# Shaping a minibinder against a HigA antitoxin

The surface this binder covers on its target, a HigA family addiction module antitoxin from Actinomycetes, is a patch of helices and neighboring loops. Isoleucine, leucine and phenylalanine side chains share it with several glutamates, a serine and an arginine.

Target sequence: MSDFAPIHPEEILATEFLAPLGINPYKLAQATHLDQTRIGQIIKGQRAVTATTALRLSRALGTSEMFWVNLQSRYDTEVAKESEHADLDSITPLVCAADEVAPTVKVSTKVARKPNLLRHK

Starting binder, 73 residues: QRYALIDRLAEAIARKVADLGLSREKRDRIREAVRARAVYYFSDAKDVEYKLRRDVGLKSRLFAPVVESVIRQ

Predicted complex (target, then binder):
Amino acid sequence: MSDFAPIHPEEILATEFLAPLGINPYKLAQATHLDQTRIGQIIKGQRAVTATTALRLSRALGTSEMFWVNLQSRYDTEVAKESEHADLDSITPLVCAADEVAPTVKVSTKVARKPNLLRHK
Amino acid sequence: QRYALIDRLAEAIARKVADLGLSREKRDRIREAVRARAVYYFSDAKDVEYKLRRDVGLKSRLFAPVVESVIRQ
């Protein structure tokens, strides 16, 4: 896990976009077609950036389409990794590591070329 | 194209910290750390272009932690 505190998407929104561009929350709400309450909650870190909100932010701020949803997803993942680090490390893969004895049971790929595999019942 | 823009961003940030009395080795490590961080956060060239155009500040929430980490080492 990273040695650095997770970066909340609203920190990026506020410090990298709104402040430098002189965009206040009212203007952002107008541009995104979201109400000011939702925008305020996002800026305060009280509401997560959903996929639909992320798209609206991308359009209003000129970022790539995935920029905001990826920031939110990375934040959520890093927070979860910090809070559950020991439990996560204790999980044993159900698939054998490649450096152990090769598994004798092949993972079924359903074989895209042989659609009739299911007919043997 | 994304990676070329990221290299420009990393160099710009490394140049801003160059006069802090850092060795060439540390400046190179800062450039590489910023580069890795940018690859992680910027999946599209357009987002790197925004950062290059607007501000390559040392107070960036994205990059300050990795820069400070290298300085401490």

The binder meets this patch with its second, third and fourth helices and the loops between them. Each mutant below is built on the baseline, the best design so far, and compared with it. All structures and outcomes are model predictions, so experiments might tell a different story.

## R37E and Y50H

With R37E in helix 2 and Y50H in helix 3, the mutant ranks far lower. In the baseline, binder Arg37 grazes target Phe4 and Ile7, while Tyr50 hydrogen-bonds to the target's Glu16 backbone and rests on Phe17. The mutant cannot be placed reliably, so its contacts offer no explanation.

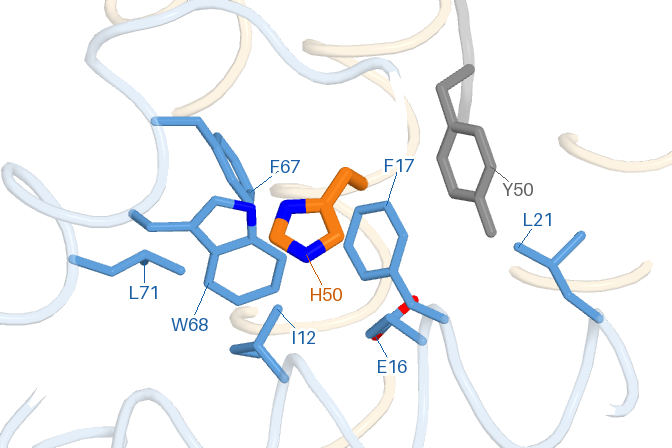
Y50H overlaid on the earlier pose near target Glu16, Phe17 and Leu21, with the old side chain gray, the new one orange and target residues blue. Each close-up shows one of several predicted models, with close polar atoms joined by dashes; the description keeps to bonds found in a majority of the models.

## R54M and L62N

The calculation strongly disfavors R54M in helix 3 paired with L62N in the following loop. Met54 touches target Pro20 and Leu21 but lacks arginine's hydrogen bond to the Pro20 backbone. Leu62 sits against target Ile12, whereas polar Asn62 only skims that area, probably a poor match for its hydrophobic side chains. Binder Tyr50 also loses its hydrogen bond.

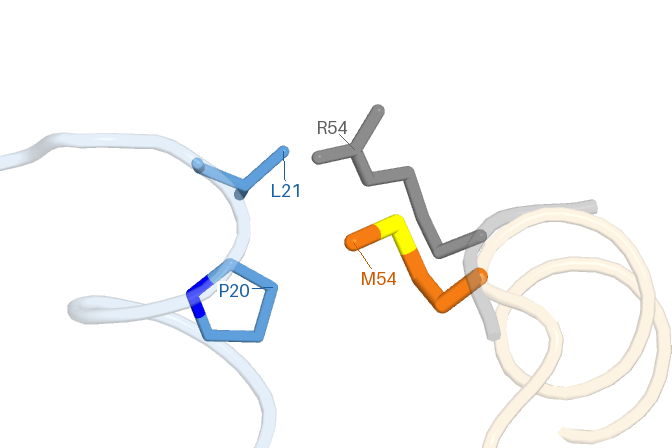
R54M beside target Pro20 and Leu21, with the old binder overlaid on the new pose.

## D47E and L62F

Combining D47E in helix 3 with L62F ranks lower. Phe62 reaches beyond target Ile12 to Ile7, Glu16, Phe67 and Leu71. However, Asp47 hydrogen-bonds to both the backbone and side chain of target Ser64, and Glu47 keeps only the side-chain bond. Binder Asp44 and Lys46 lose packing nearby, suggesting that the longer acid disturbs a close fit.

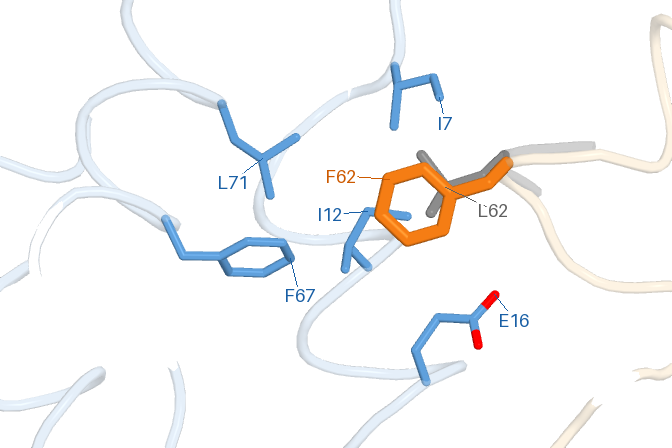
L62F among target Ile7, Ile12, Glu16, Phe67 and Leu71.

## D47Y and Y50L

By the model, D47Y with Y50L is far less likely to bind. These helix 3 substitutions remove the groups that hydrogen-bond to target Ser64 and the Glu16 backbone. No dependable pose emerges, and their separate effects remain unknown.

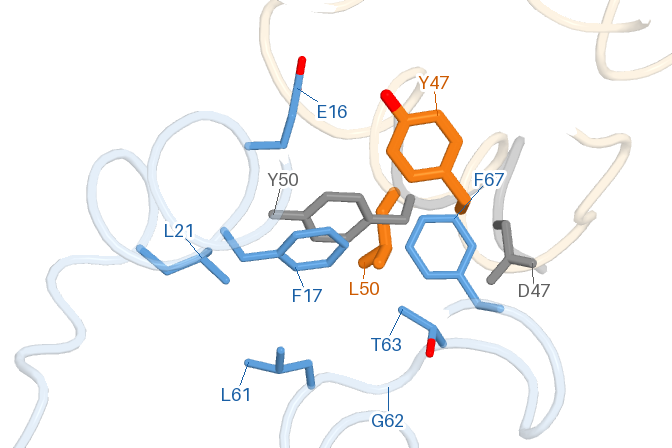
D47Y and Y50L with target Glu16, Phe17, Thr63 and Phe67.

## Y50A and S69R

Y50A, together with S69R in helix 4, leaves the ranking about level, so neither is kept. Ala50 gives up tyrosine's contacts, while Arg69 stays against target Phe4 and adds a hydrogen bond to the Asp3 backbone. Either the tyrosine is dispensable or gains elsewhere offset its loss.

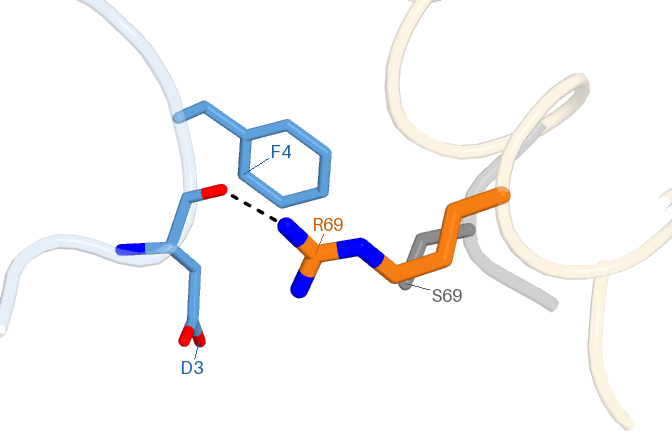
S69R next to target Asp3 and Phe4.

## K51I and L62F

The mutant carrying K51I in helix 3 and L62F ranks higher and becomes the baseline. Lys51's salt bridge to target Glu16 disappears, and Ile51 makes no lasting contact. Phe62 keeps leucine's contact with target Ile12 and adds Ile7 and Leu71.

The larger ring plausibly fills this hydrophobic patch better, although neither substitution is tested alone. That reading also points to D47E as the liability in the earlier L62F pairing.

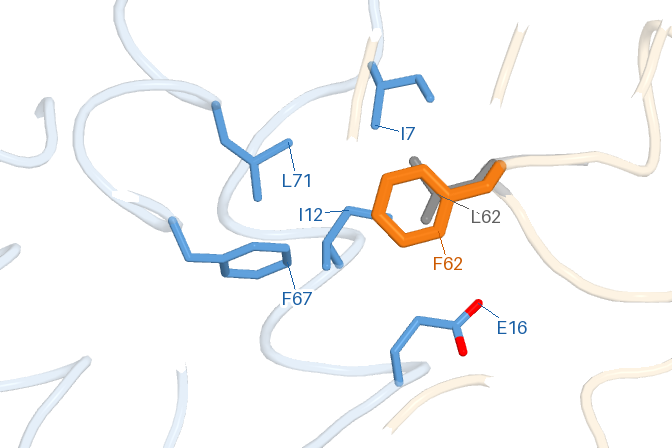
L62F with target Ile7, Ile12 and Leu71.

## A33R and S43D

Adding A33R in helix 2 and S43D in the next loop makes little difference, and the baseline stands. Position 33 has no stable target contact before or after. Where Ser43 merely brushes target Asn70, Asp43 hydrogen-bonds to it and forms a salt bridge with target Arg74. The cost of taking these charged groups out of water may cancel the benefit.

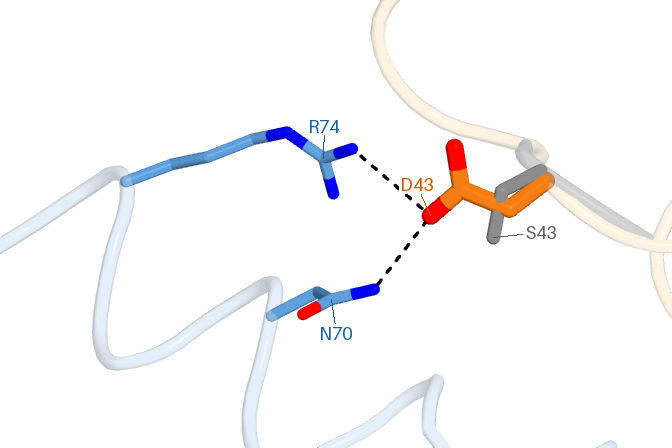
S43D beside target Asn70 and Arg74.

## Y41E and D47Y

Y41E in helix 2 plus D47Y is heavily disfavored by the calculation. Binder Tyr41 normally lies against target Ile7, Leu71 and Arg74, and glutamate would bring a charge to that largely nonpolar contact. Tyr47 replaces the compact acid that grips target Ser64. Either could be damaging, but there is no trustworthy pose to inspect.

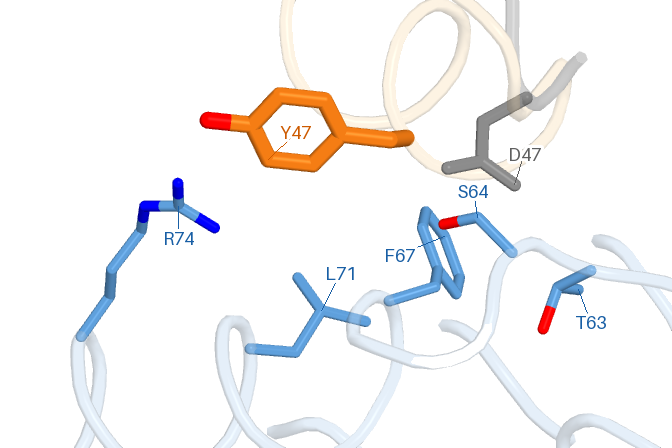
D47Y overlaid on the earlier pose near target Thr63, Ser64 and Phe67.

## V56I and V66D

With V56I in the loop after helix 3 and V66D in helix 4, the design ranks lower. Ile56 turns a glancing contact with target Glu16 into closer packing, but Asp66 largely loses valine's hold on target Phe4. A carboxylate is a poor partner for a phenyl ring, making V66D the likelier cause.

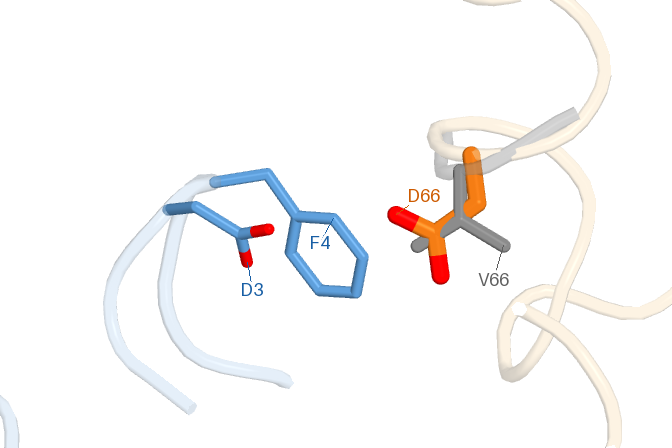
V66D near target Asp3 and Phe4.

## R54L and R61K

The calculation favors R54L in helix 3 with the loop substitution R61K, and both join the baseline. Leu54 retains the contact with target Pro20 and adds Glu16. Lys61 still touches target Ile12 and bonds to Glu16 through its own backbone, but gives up arginine's packing against Ile7 and Glu11 and its Glu11 salt bridge.

Leucine may suit the nonpolar proline ring better than arginine does. The contacts show no obvious benefit from lysine, and the credit belongs to the pair.

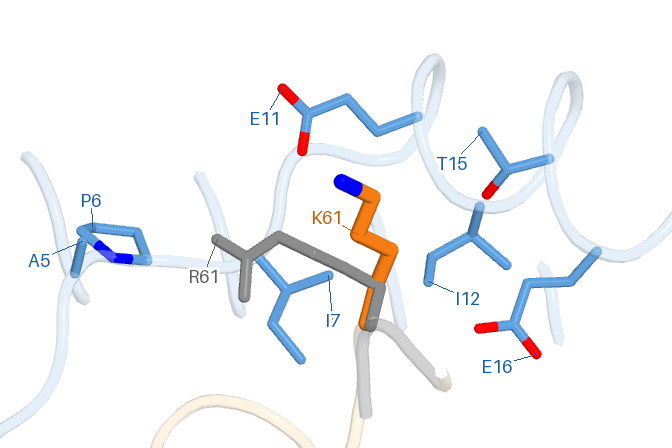
R61K with target Ile7, Glu11, Ile12 and Glu16.

## R37V and K46E

R37V combined with K46E in helix 3 ranks far lower. Val37 loses arginine's faint target contacts, and Glu46 trades packing against target Thr63 for a hydrogen bond to the Ser64 backbone. Farther along, binder Leu54 leaves target Glu16 and Pro20, and Tyr50 switches its bond from the target's Glu16 backbone to that of Leu61. Helix 3 may be settling into a less favorable position.

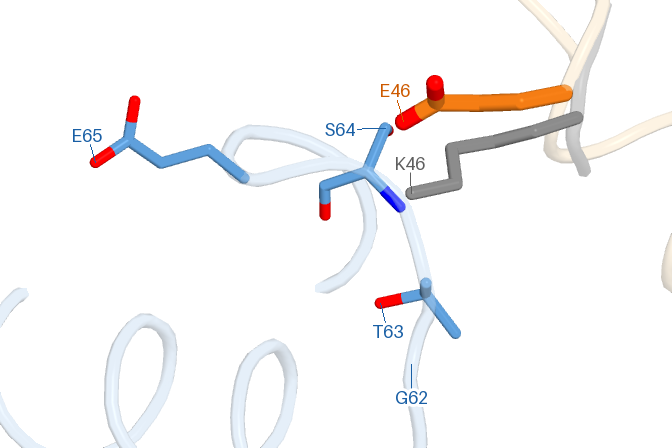
K46E beside target Gly62, Thr63, Ser64 and Glu65.

## R24P and S43D

By the model, R24P in helix 2 with S43D is about as likely to bind as the baseline, which stays. Neither arginine nor proline at position 24 steadily engages the target. Asp43 again pairs with target Asn70 and Arg74 without evident reward.

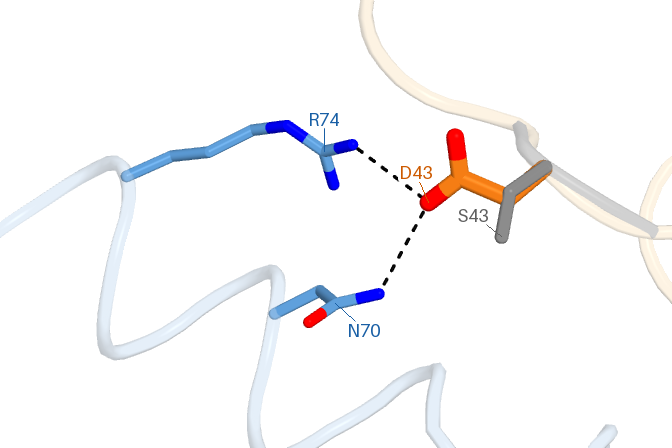
S43D with target Asn70 and Arg74.

## R37E and V66I

The pairing of R37E and V66I is disfavored by the calculation. Glu37 gains a salt bridge to target Arg74, and Ile66 touches target Phe4 as valine does, but binder Pro65 loses its contact with that ring. The bulkier isoleucine may displace its neighbor, or Arg37 may matter in ways its light contacts do not reveal.

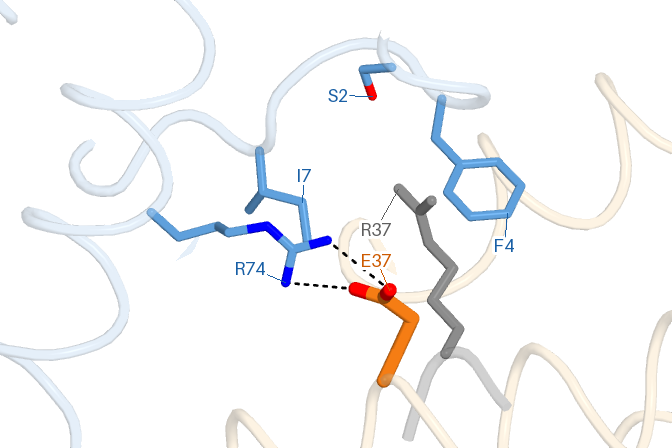
R37E near target Phe4, Ile7 and Arg74.

## A33R and S43D on the current baseline

A33R and S43D, now alongside Leu54 and Lys61, again rank about even and are not carried forward. Arg33 finds no regular partner, and Asp43 makes the same bonds to target Asn70 and Arg74. Even a reproducible salt bridge need not improve predicted binding.

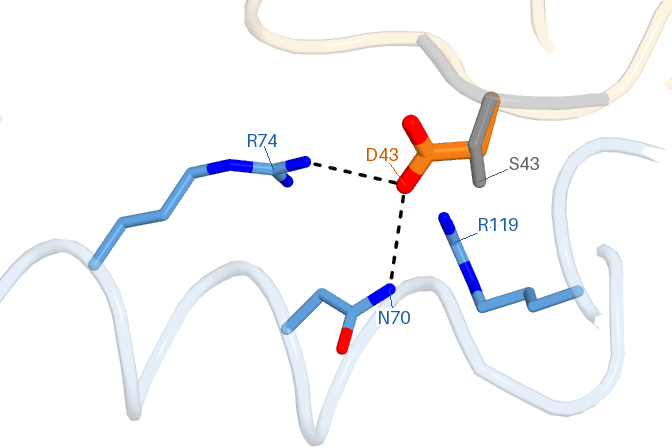
S43D with target Asn70, Arg74 and Arg119.

## S43D and Y50R

Putting S43D with Y50R barely moves the ranking, and the baseline holds. Asp43 forms its usual bonds. Arg50 stays against target Phe17 but loses tyrosine's Leu21 contact and Glu16 backbone bond, while binder Leu54 shifts from target Glu16 and Pro20 to Phe17 and Leu21. Since S43D looks neutral elsewhere, arginine seems tolerable at position 50, perhaps because leucine covers the vacated surface.

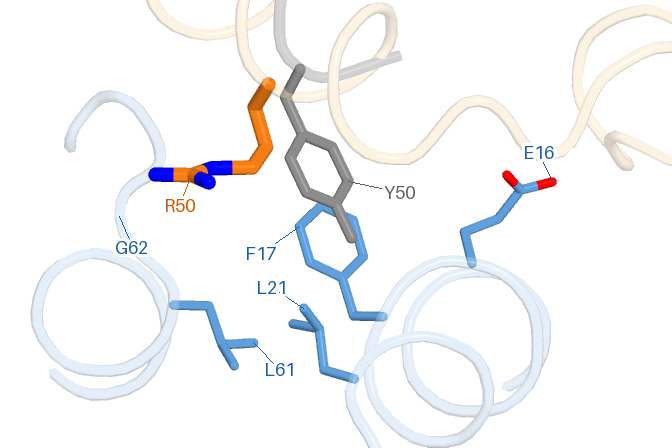
Y50R beside target Glu16, Phe17 and Leu21.

## R37E and Y50R

The model finds R37E with Y50R less likely to bind. Binder Arg50 and Leu54 rearrange as in the previous mutant, and Glu37 has no persistent target contact. The comparison casts suspicion on R37E, though Asp43 is also absent here. Direct contacts do not explain why Arg37 would matter.

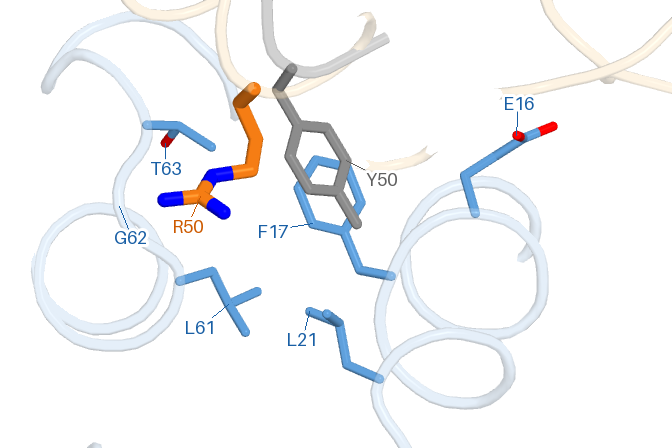
Y50R near target Glu16, Phe17, Leu21 and Thr63.

## D47G and P65G

D47G, with P65G in helix 4, ranks far lower. Glycine removes both Asp47's hydrogen bonds to target Ser64 and Pro65's packing against target Phe4, and its flexibility may loosen both helices. The predicted placement is too uncertain to distinguish these effects.

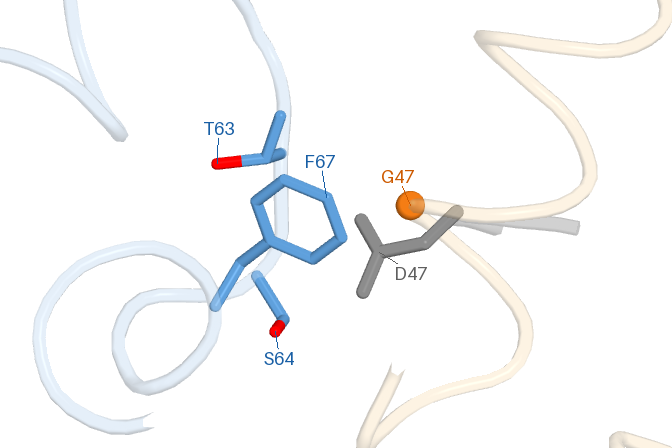
D47G with target Thr63, Ser64 and Phe67.

## Y50R and L54A

Together, Y50R and L54A are disfavored by the calculation. Arg50 keeps only its contact with target Phe17, and Ala54 loses leucine's contacts with target Glu16 and Pro20. Alanine is probably too short to compensate for the missing tyrosine as leucine appears to.

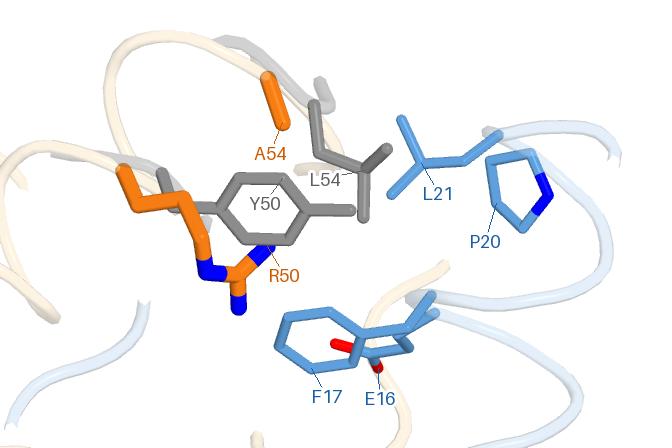
Y50R and L54A beside target Glu16, Phe17, Pro20 and Leu21.

## The resulting design

The best design carries K51I, R54L, R61K and L62F. It ranks far higher than the start, and its interface is predicted with confidence.

Final sequence: QRYALIDRLAEAIARKVADLGLSREKRDRIREAVRARAVYYFSDAKDVEYILRLDVGLKSKFFAPVVESVIRQ

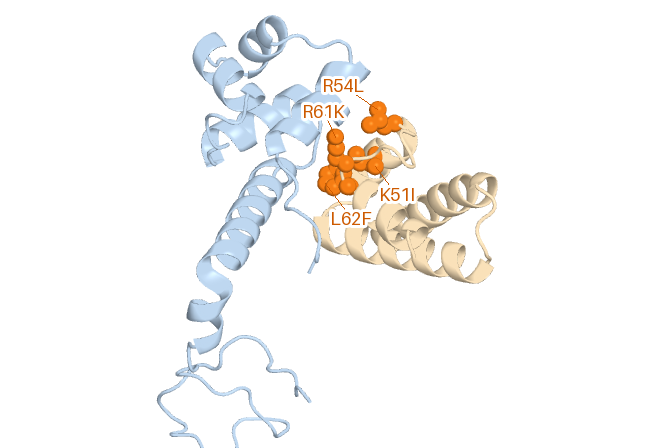
The whole final complex, with the target pale blue, the binder pale orange and the K51I, R54L, R61K and L62F side chains as orange spheres.

## What this target wants

The predictions favor hydrophobic cover for target Ile7, Ile12 and Leu71, supplied by the aromatic rings of binder Tyr41 and Phe62. They also favor designs with nonpolar Pro65 and Val66 against target Phe4, and with leucine at binder position 54 against target Pro20. Ile51 and Lys61 belong to the favored pairs, but their individual value is unresolved.

Among the polar contacts, binder Asp47 looks most worth keeping, as a short acid that bonds to both the backbone and side chain of target Ser64. Every mutant replacing it ranks lower, as does every mutant replacing binder Arg37, though each carries a second substitution. Binder position 50 seems more forgiving, accepting alanine or arginine in some pairings.

Salt bridges appear less important: both favored pairs give one up, and adding one through binder Asp43 brings no clear gain. By the model, a binder should preserve its fit around target Ser64 and avoid putting charged, small polar or very short side chains at its own positions 41, 62, 65 and 66, where the target offers hydrophobic surface.